The target was bacterial EPSP synthase (3-phosphoshikimate 1-carboxyvinyltransferase).

Target sequence: MIRPQKLHNIEIPEELIPNIIDEIPILSILAARSEGTLVLRHASELRFKESDRIKAIVQNLRQIGVEVEEFEDGFQVCGPQSFKGGKITTFGDHRIAMSFAIADLLSDEPIEPDDPDCAAVSFPDFYHILKSVVQA

Starting minibinder sequence: GPEEQIEGLIEALLEAIKIIKENREKLKKAGFTDEDLSDDDIIFLAGLALAAFMKKNPNPDWSDPKIAEKLYARIENAGGFKDLVKELEEIKNQ

All structures and effects on binding were computed, not measured, and may be mistaken.

## Mutant 1: F32K, K86R, E89A

In the starting binder, loop residue Phe32 rested on target Ile129, while Lys86 and Glu89 in helix 4 had no regular partner. The mutant scored below this parent. The binder shifted, Lys32 and Arg86 made no lasting contact, and Ala89 only grazed target Phe123. Losing the hydrophobic contact at position 32 was a plausible cause, though it was not isolated.

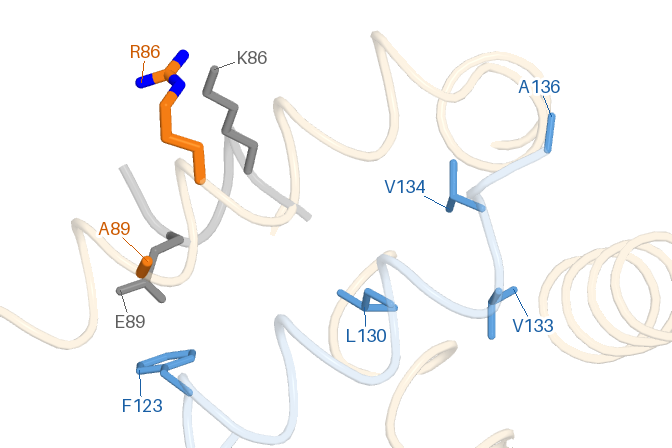
E89A and K86R near target Phe123, Leu130, Val133 and Val134, with old side chains in gray, new ones in orange and target residues in blue. These views use one predicted model apiece and draw its polar contacts as dashes; the text follows the consensus of the predictions, so the two can differ.

## Mutant 2: D40L, M54L, K86P

In binder helix 2, Asp40 formed a salt bridge with target Arg95 and Met54 lay against target Arg33; binder Lys86 had no partner. Replacing all three gave a score far below the parent's. No reliable binding mode emerged. Removing the charge pair could have been responsible, as could placing proline, which lacks a backbone hydrogen-bond donor, within helix 4.

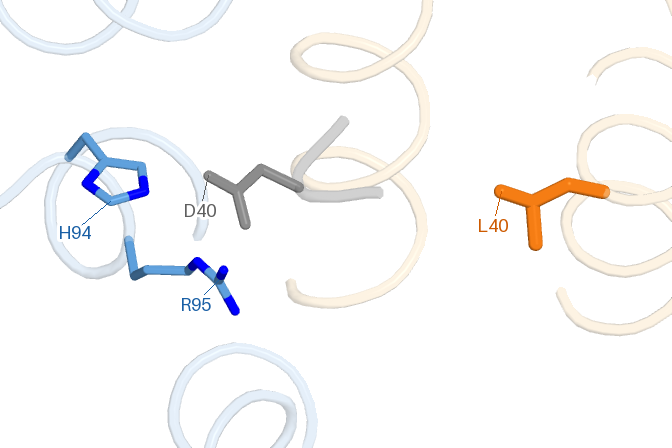
D40L laid onto the parent's pose, with target His94 and Arg95.

## Mutant 3: L9I, A51K, K86Q

Leu9 in binder helix 1 sat against target Leu27, Leu30 and Ala31, and Ala51 in helix 2 met target Leu106; binder Lys86 was unengaged. This combination scored far below the parent and could not be placed with confidence. A β-branched residue may have fitted poorly at position 9, or a long, charged lysine may have been unsuitable beside a target leucine.

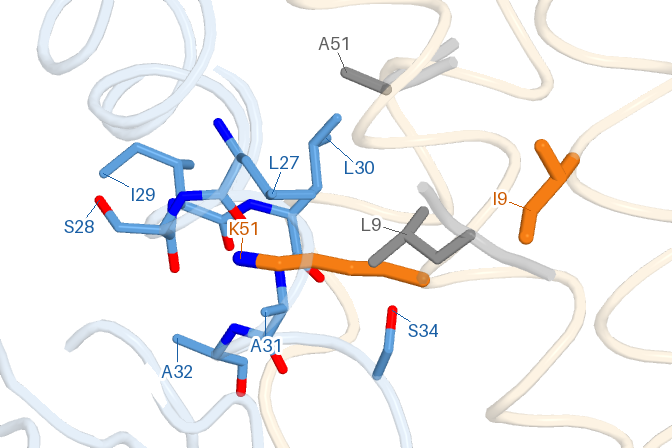
L9I and A51K laid onto the parent's pose, with target residues including Leu27, Leu30 and Ala31.

## Mutant 4: N59W

Asn59, in a binder loop, only brushed target Pro80. With tryptophan there, the design scored far below the parent. Its position on the target became uncertain, and the marginal original contact did not explain so large an effect.

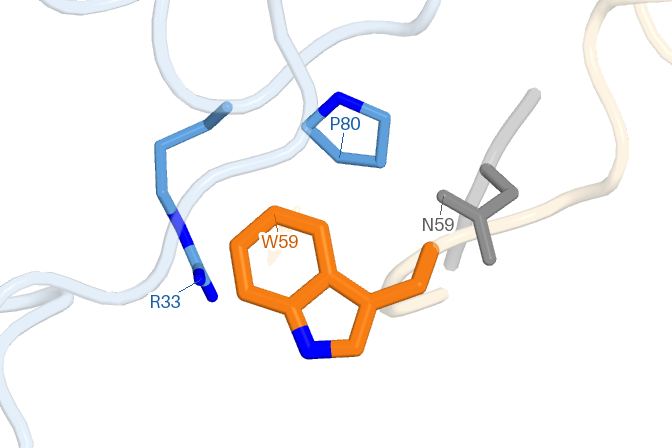
N59W laid onto the parent's pose, with target Arg33 and Pro80.

## Mutant 5: Q5N

Gln5 in binder helix 1 made glancing contact with target Glu35. The mutant scored above the parent and replaced it. Asn5 hydrogen-bonded to the backbone of target Glu35, binder Pro2 and Ile6 also met that residue, and the backbone of binder Leu88 gained a hydrogen bond to target Tyr127. Shortening the side chain by one methylene probably positioned the amide for bonding and let the helix settle against this target loop.

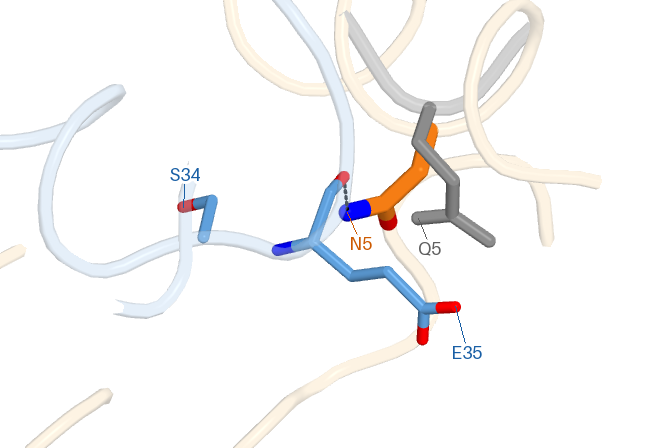
Q5N with target Ser34 and Glu35.

## Mutant 6: N5F, L48V, M54F

Binder Asn5 bonded to the backbone of target Glu35; in helix 2, Leu48 touched target Ile102 and Phe123, and Met54 touched target Arg33. The triple mutant scored far below the parent. Its modelled complex was unreliable. Phenylalanine cannot supply asparagine's hydrogen bond, and valine reaches less far than leucine, but the contributions could not be separated.

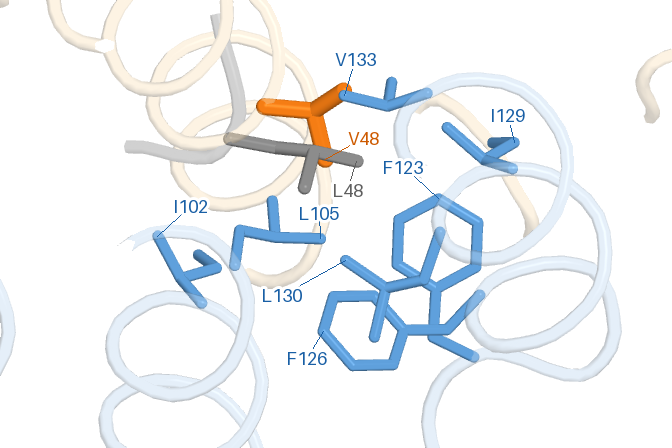
L48V with target residues including Ile102, Leu105, Phe123 and Phe126.

## Mutant 7: P2V

Pro2, at the start of binder helix 1, leaned on target Glu35. The valine version scored about level with the parent, which was kept. Val2 had no persistent partner; binder Ile6 gained target Ala31, and binder Leu45 lost target Leu130. The proline contact therefore appeared dispensable.

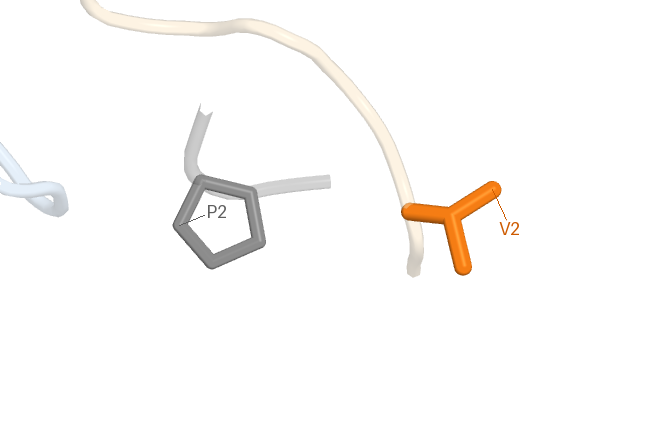
P2V with the parent laid onto the new pose and no target residue near enough to draw.

## Mutant 8: I91W

Ile91 in binder helix 4 contacted target Leu105. Tryptophan left the score essentially unchanged and was not adopted. Trp91 did not engage the target, and binder Leu88 and Lys92 lost interactions with target Tyr127. New contacts from binder Ile6 to target Ala31 and from binder Asp40 to target Arg95 may have compensated, or the lost ones may have mattered little.

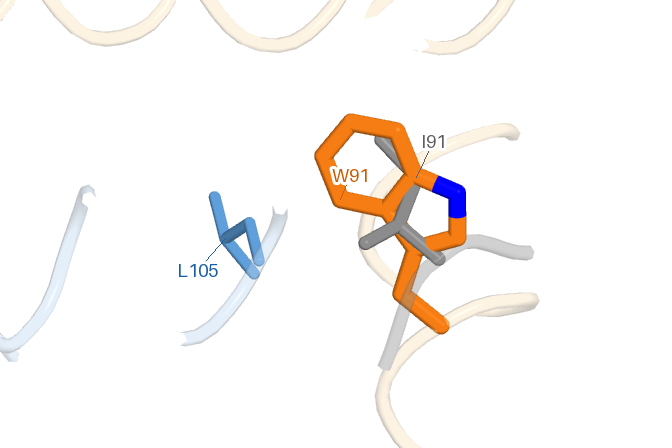
I91W with target Leu105.

## Mutant 9: F44I

Phe44 in binder helix 2 lay against target Met98 and Phe126. Mutant and parent scored about the same, so phenylalanine stayed. Ile44 touched target Arg95, Met98, Ile102 and Phe123, while binder Leu45 and Leu88 lost target Leu130 and Tyr127, respectively. This largely nonpolar patch seemed to accept an aliphatic side chain in place of a ring.

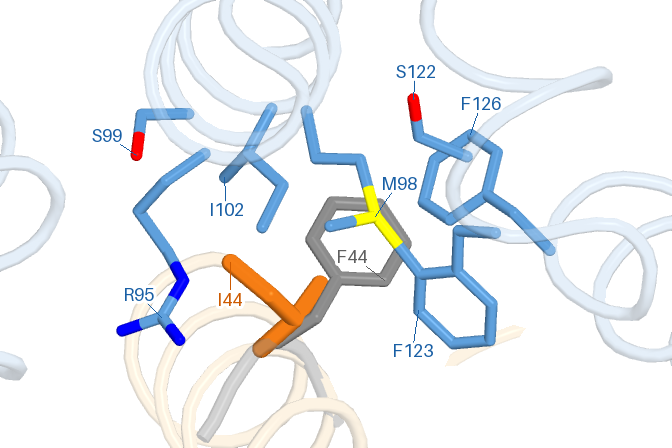
F44I with target residues including Arg95, Met98, Ile102, Phe123 and Phe126.

## Mutant 10: I6W

Ile6 in binder helix 1 nestled among target Ile10, Glu35, Gly36, Thr37 and Leu38. This single substitution put the score far below the parent's. Trp6 kept target Leu38 but otherwise reached toward target Leu7, Glu11 and Ile12, and neighbouring binder residues Pro2 and Glu3 lost contacts. The indole was probably too large for the space that isoleucine had filled.

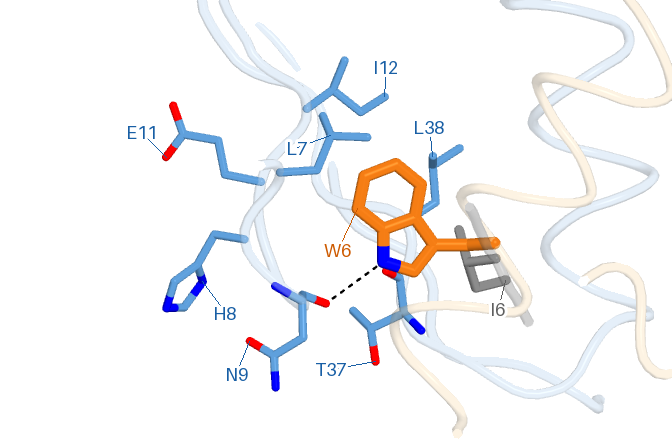
I6W with target residues including Leu7, Glu11, Ile12 and Leu38.

## Mutant 11: L9F

Binder Leu9 occupied the helical surface formed by target Leu27, Leu30 and Ala31. The phenylalanine mutant scored far below the parent, and no dependable arrangement of the two chains was found. Since both residues are hydrophobic, the likely problem was shape, with a rigid ring unable to fit where leucine had.

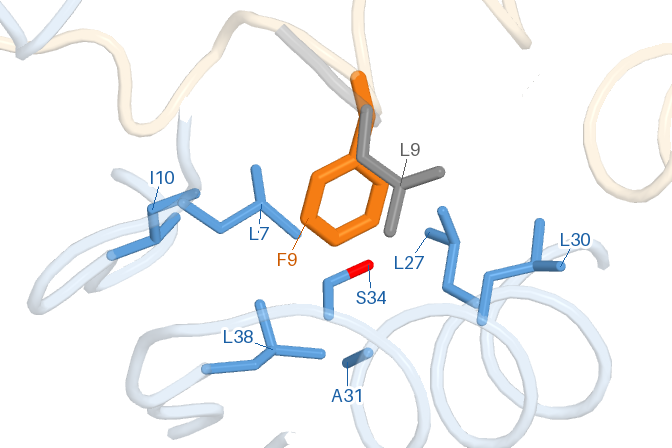
L9F with target residues including Leu27, Leu30, Ala31 and Leu38.

## Mutant 12: N5Y, F81Y, K82L

Binder Asn5 held the backbone of target Glu35; in helix 4, Phe81 touched target Leu130 and Val133, and Lys82 touched target Val134. Together the substitutions scored far below the parent. The binder moved, Tyr5 lay against target Ser34 and Glu35 without the hydrogen bond, and Tyr81 and Leu82 disengaged. Losses at either site could have contributed.

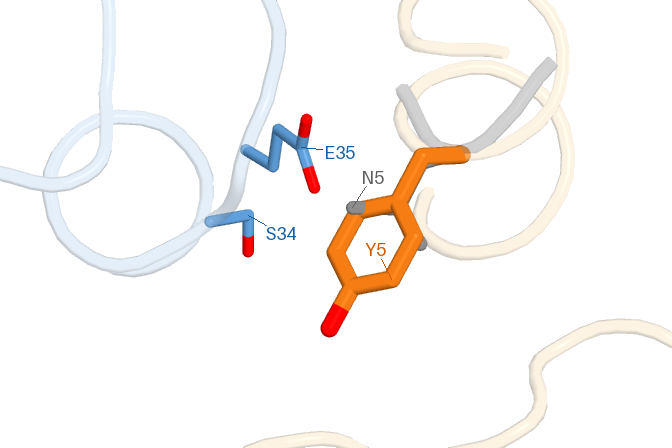
N5Y with target Ser34 and Glu35.

## Mutant 13: A78F

Ala78 in binder helix 3 made no sustained contact with the target. The mutant scored on a par with the parent and was not carried forward. Phe78 reached target Val133, and binder Glu89 hydrogen-bonded to target Tyr127 in place of binder Leu88, while binder Ile6 lost target Glu35. The added hydrophobic contact apparently brought no net benefit.

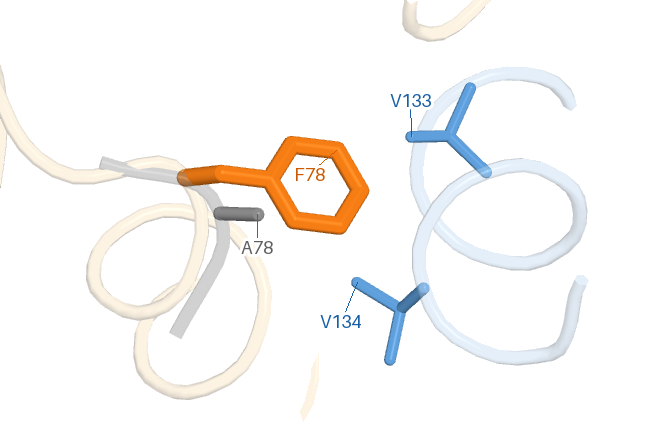
A78F with target Val133 and Val134.

## Mutant 14: N5F

Binder Asn5, the hydrogen-bond partner of the target Glu35 backbone, was here replaced on its own. The result scored far below the parent. Phe5 only skimmed that residue, and the binder repositioned, with its Ile6, Phe32 and Asp36 each losing a contact. Alongside mutants 6 and 12, this suggested that the target loop favored a compact polar partner over an aromatic one.

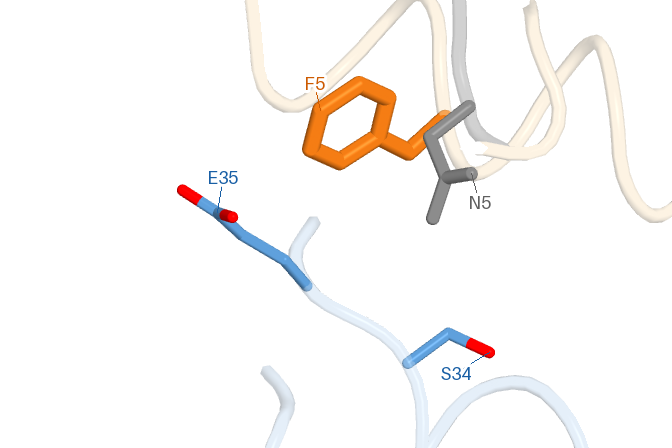
N5F with target Ser34 and Glu35.

## Mutant 15: I10V, A51R, K55G

Ile10 in binder helix 1 contacted target Ile12 and Leu27; in helix 2, Ala51 met target Leu106 and Lys55 lightly touched target Leu105 and Leu106. The score fell far below the parent's, and the binder's placement was unresolved. As in mutant 3, a long cationic residue at position 51 was suspect, but valine's smaller surface or glycine's low helix propensity could also have mattered.

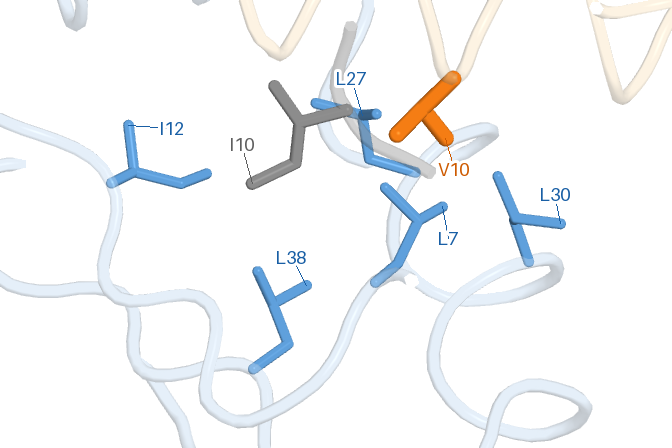
I10V with target Leu7, Ile12, Leu27, Leu30 and Leu38.

## Mutant 16: I6N, D36F, D40W

Binder Ile6 touched target Ile10 and the stretch from Glu35 to Leu38. Binder loop residue Asp36 met target Ile129, and binder Asp40 hydrogen-bonded to target His94 and paired with target Arg95. This mutant scored far below the parent.

Asn6 bonded to the backbone of target Thr37 but covered less of its site. Phe36 lay on target Phe126 and Ile129, and Trp40 on target Asp22 and Arg95. These contacts probably did not make up for the lost isoleucine packing, the lost salt bridge, or both.

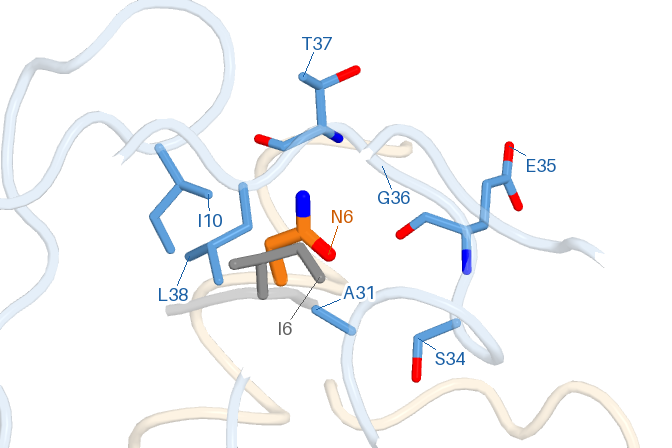
I6N with target residues including Ile10, Gly36, Thr37 and Leu38.

## Mutant 17: I20L, E35K, D41N

In the binder, Ile20 of helix 1 and loop residue Glu35 lacked regular partners, while Asp41 of helix 2 touched target Phe126. Scoring above the parent, this mutant became the new parent.

The binder shifted, with Lys35 meeting target Pro124 and Asn41 both contacting target Phe123 and hydrogen-bonding to the backbone of target Ser122. Leu20 remained unengaged. Removing two carboxylates near a surface bearing aromatic rings and target Asp125 may have helped, although no substitution was tested alone. The gain came despite binder Asp36 and Asp40 now lying near target Asp125 and Asp22, respectively.

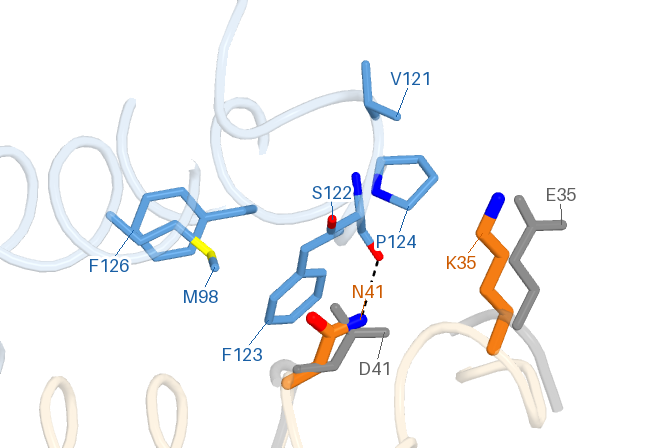
D41N and E35K with target residues including Ser122, Phe123, Pro124 and Phe126.

## Mutant 18: P2D, L9K, F32L

Binder Pro2 touched target Glu35, binder Leu9 covered target Leu27, Leu30 and Ala31, and binder Phe32 met target Ile129. The mutant's score was far below the parent's. Leu32 kept its partner and Asp2 nearly lost contact, while Lys9 turned to hydrogen-bond with target Ser34 and the backbone of target Arg33. The binder was displaced and its Asn5 hydrogen bond broke. Introducing charge at the hydrophobic position 9 seemed the likeliest cause.

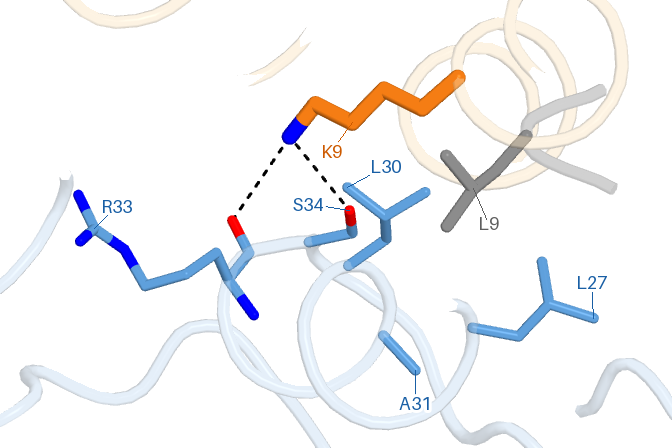
L9K with target Leu27, Leu30, Ala31, Arg33 and Ser34.

## Mutant 19: L14Q, E22N, K55V

In binder helix 1, Leu14 touched target Ile20 and Glu22 had no partner; Lys55 in helix 2 hydrogen-bonded to the backbone of target Leu105. The mutant scored roughly even with the parent, which was retained. Gln14 hydrogen-bonded to target Glu23, Val55 rested on target Leu105, and Asn22 stayed unengaged. Opposite exchanges of polar and nonpolar contacts may have balanced out.

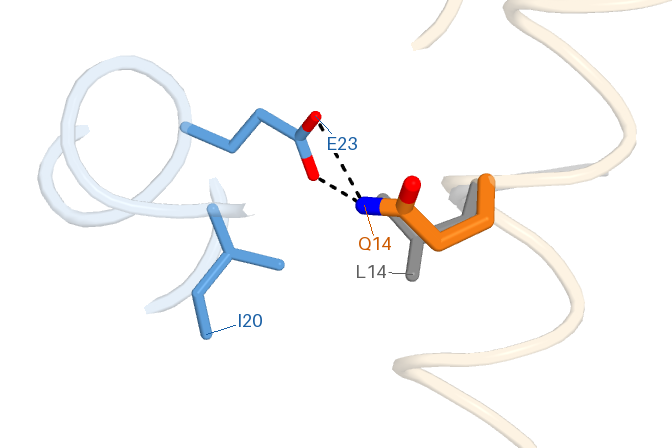
L14Q with target Ile20 and Glu23.

## Final design and target preferences

Mutant 17, carrying Q5N, I20L, E35K and D41N, was the best design overall. It scored far above the starting binder, and its interface was predicted with confidence.

Final sequence: GPEENIEGLIEALLEAIKILKENREKLKKAGFTDKDLSDDNIIFLAGLALAAFMKKNPNPDWSDPKIAEKLYARIENAGGFKDLVKELEEIKNQ

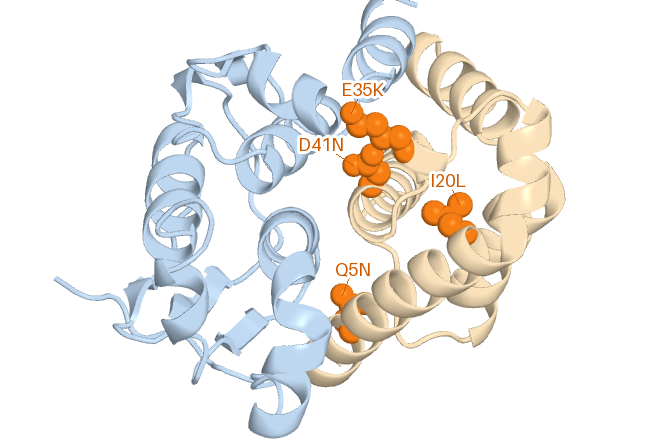
The final complex, with the target in pale blue, the binder in pale orange and side chains that differ from the start as orange spheres.

The predictions favored medium-sized aliphatic residues along binder helix 1: Ile6 against target Ile10 and Glu35 to Leu38, Leu9 against target Leu27, Leu30 and Ala31, and Ile10 and Leu13 beside target Leu27. At binder position 5, they favored a short amide able to hydrogen-bond to the backbone of target Glu35.

On helix 2, the favored design set hydrophobic Phe44, Leu45 and Leu48 against the patch formed by target Met98, Ile102 and Phe123, with isoleucine tolerated at position 44. Evidence from combined substitutions alone also supported an acid at binder position 40 for target Arg95, a neutral amide at 41 for target Ser122, lysine at 35 beside target Pro124, a hydrophobic residue at 32 for target Ile129, and a small one at 51 for target Leu106.

The predictions disfavored aromatic residues at binder positions 5, 6 and 9 and tryptophan at 59. Less certainly, they disfavored a polar residue at 6, positive charge at 9 or 51, and proline or glycine within the helices. Extra bulk at 78 or 91 brought no predicted gain in binding.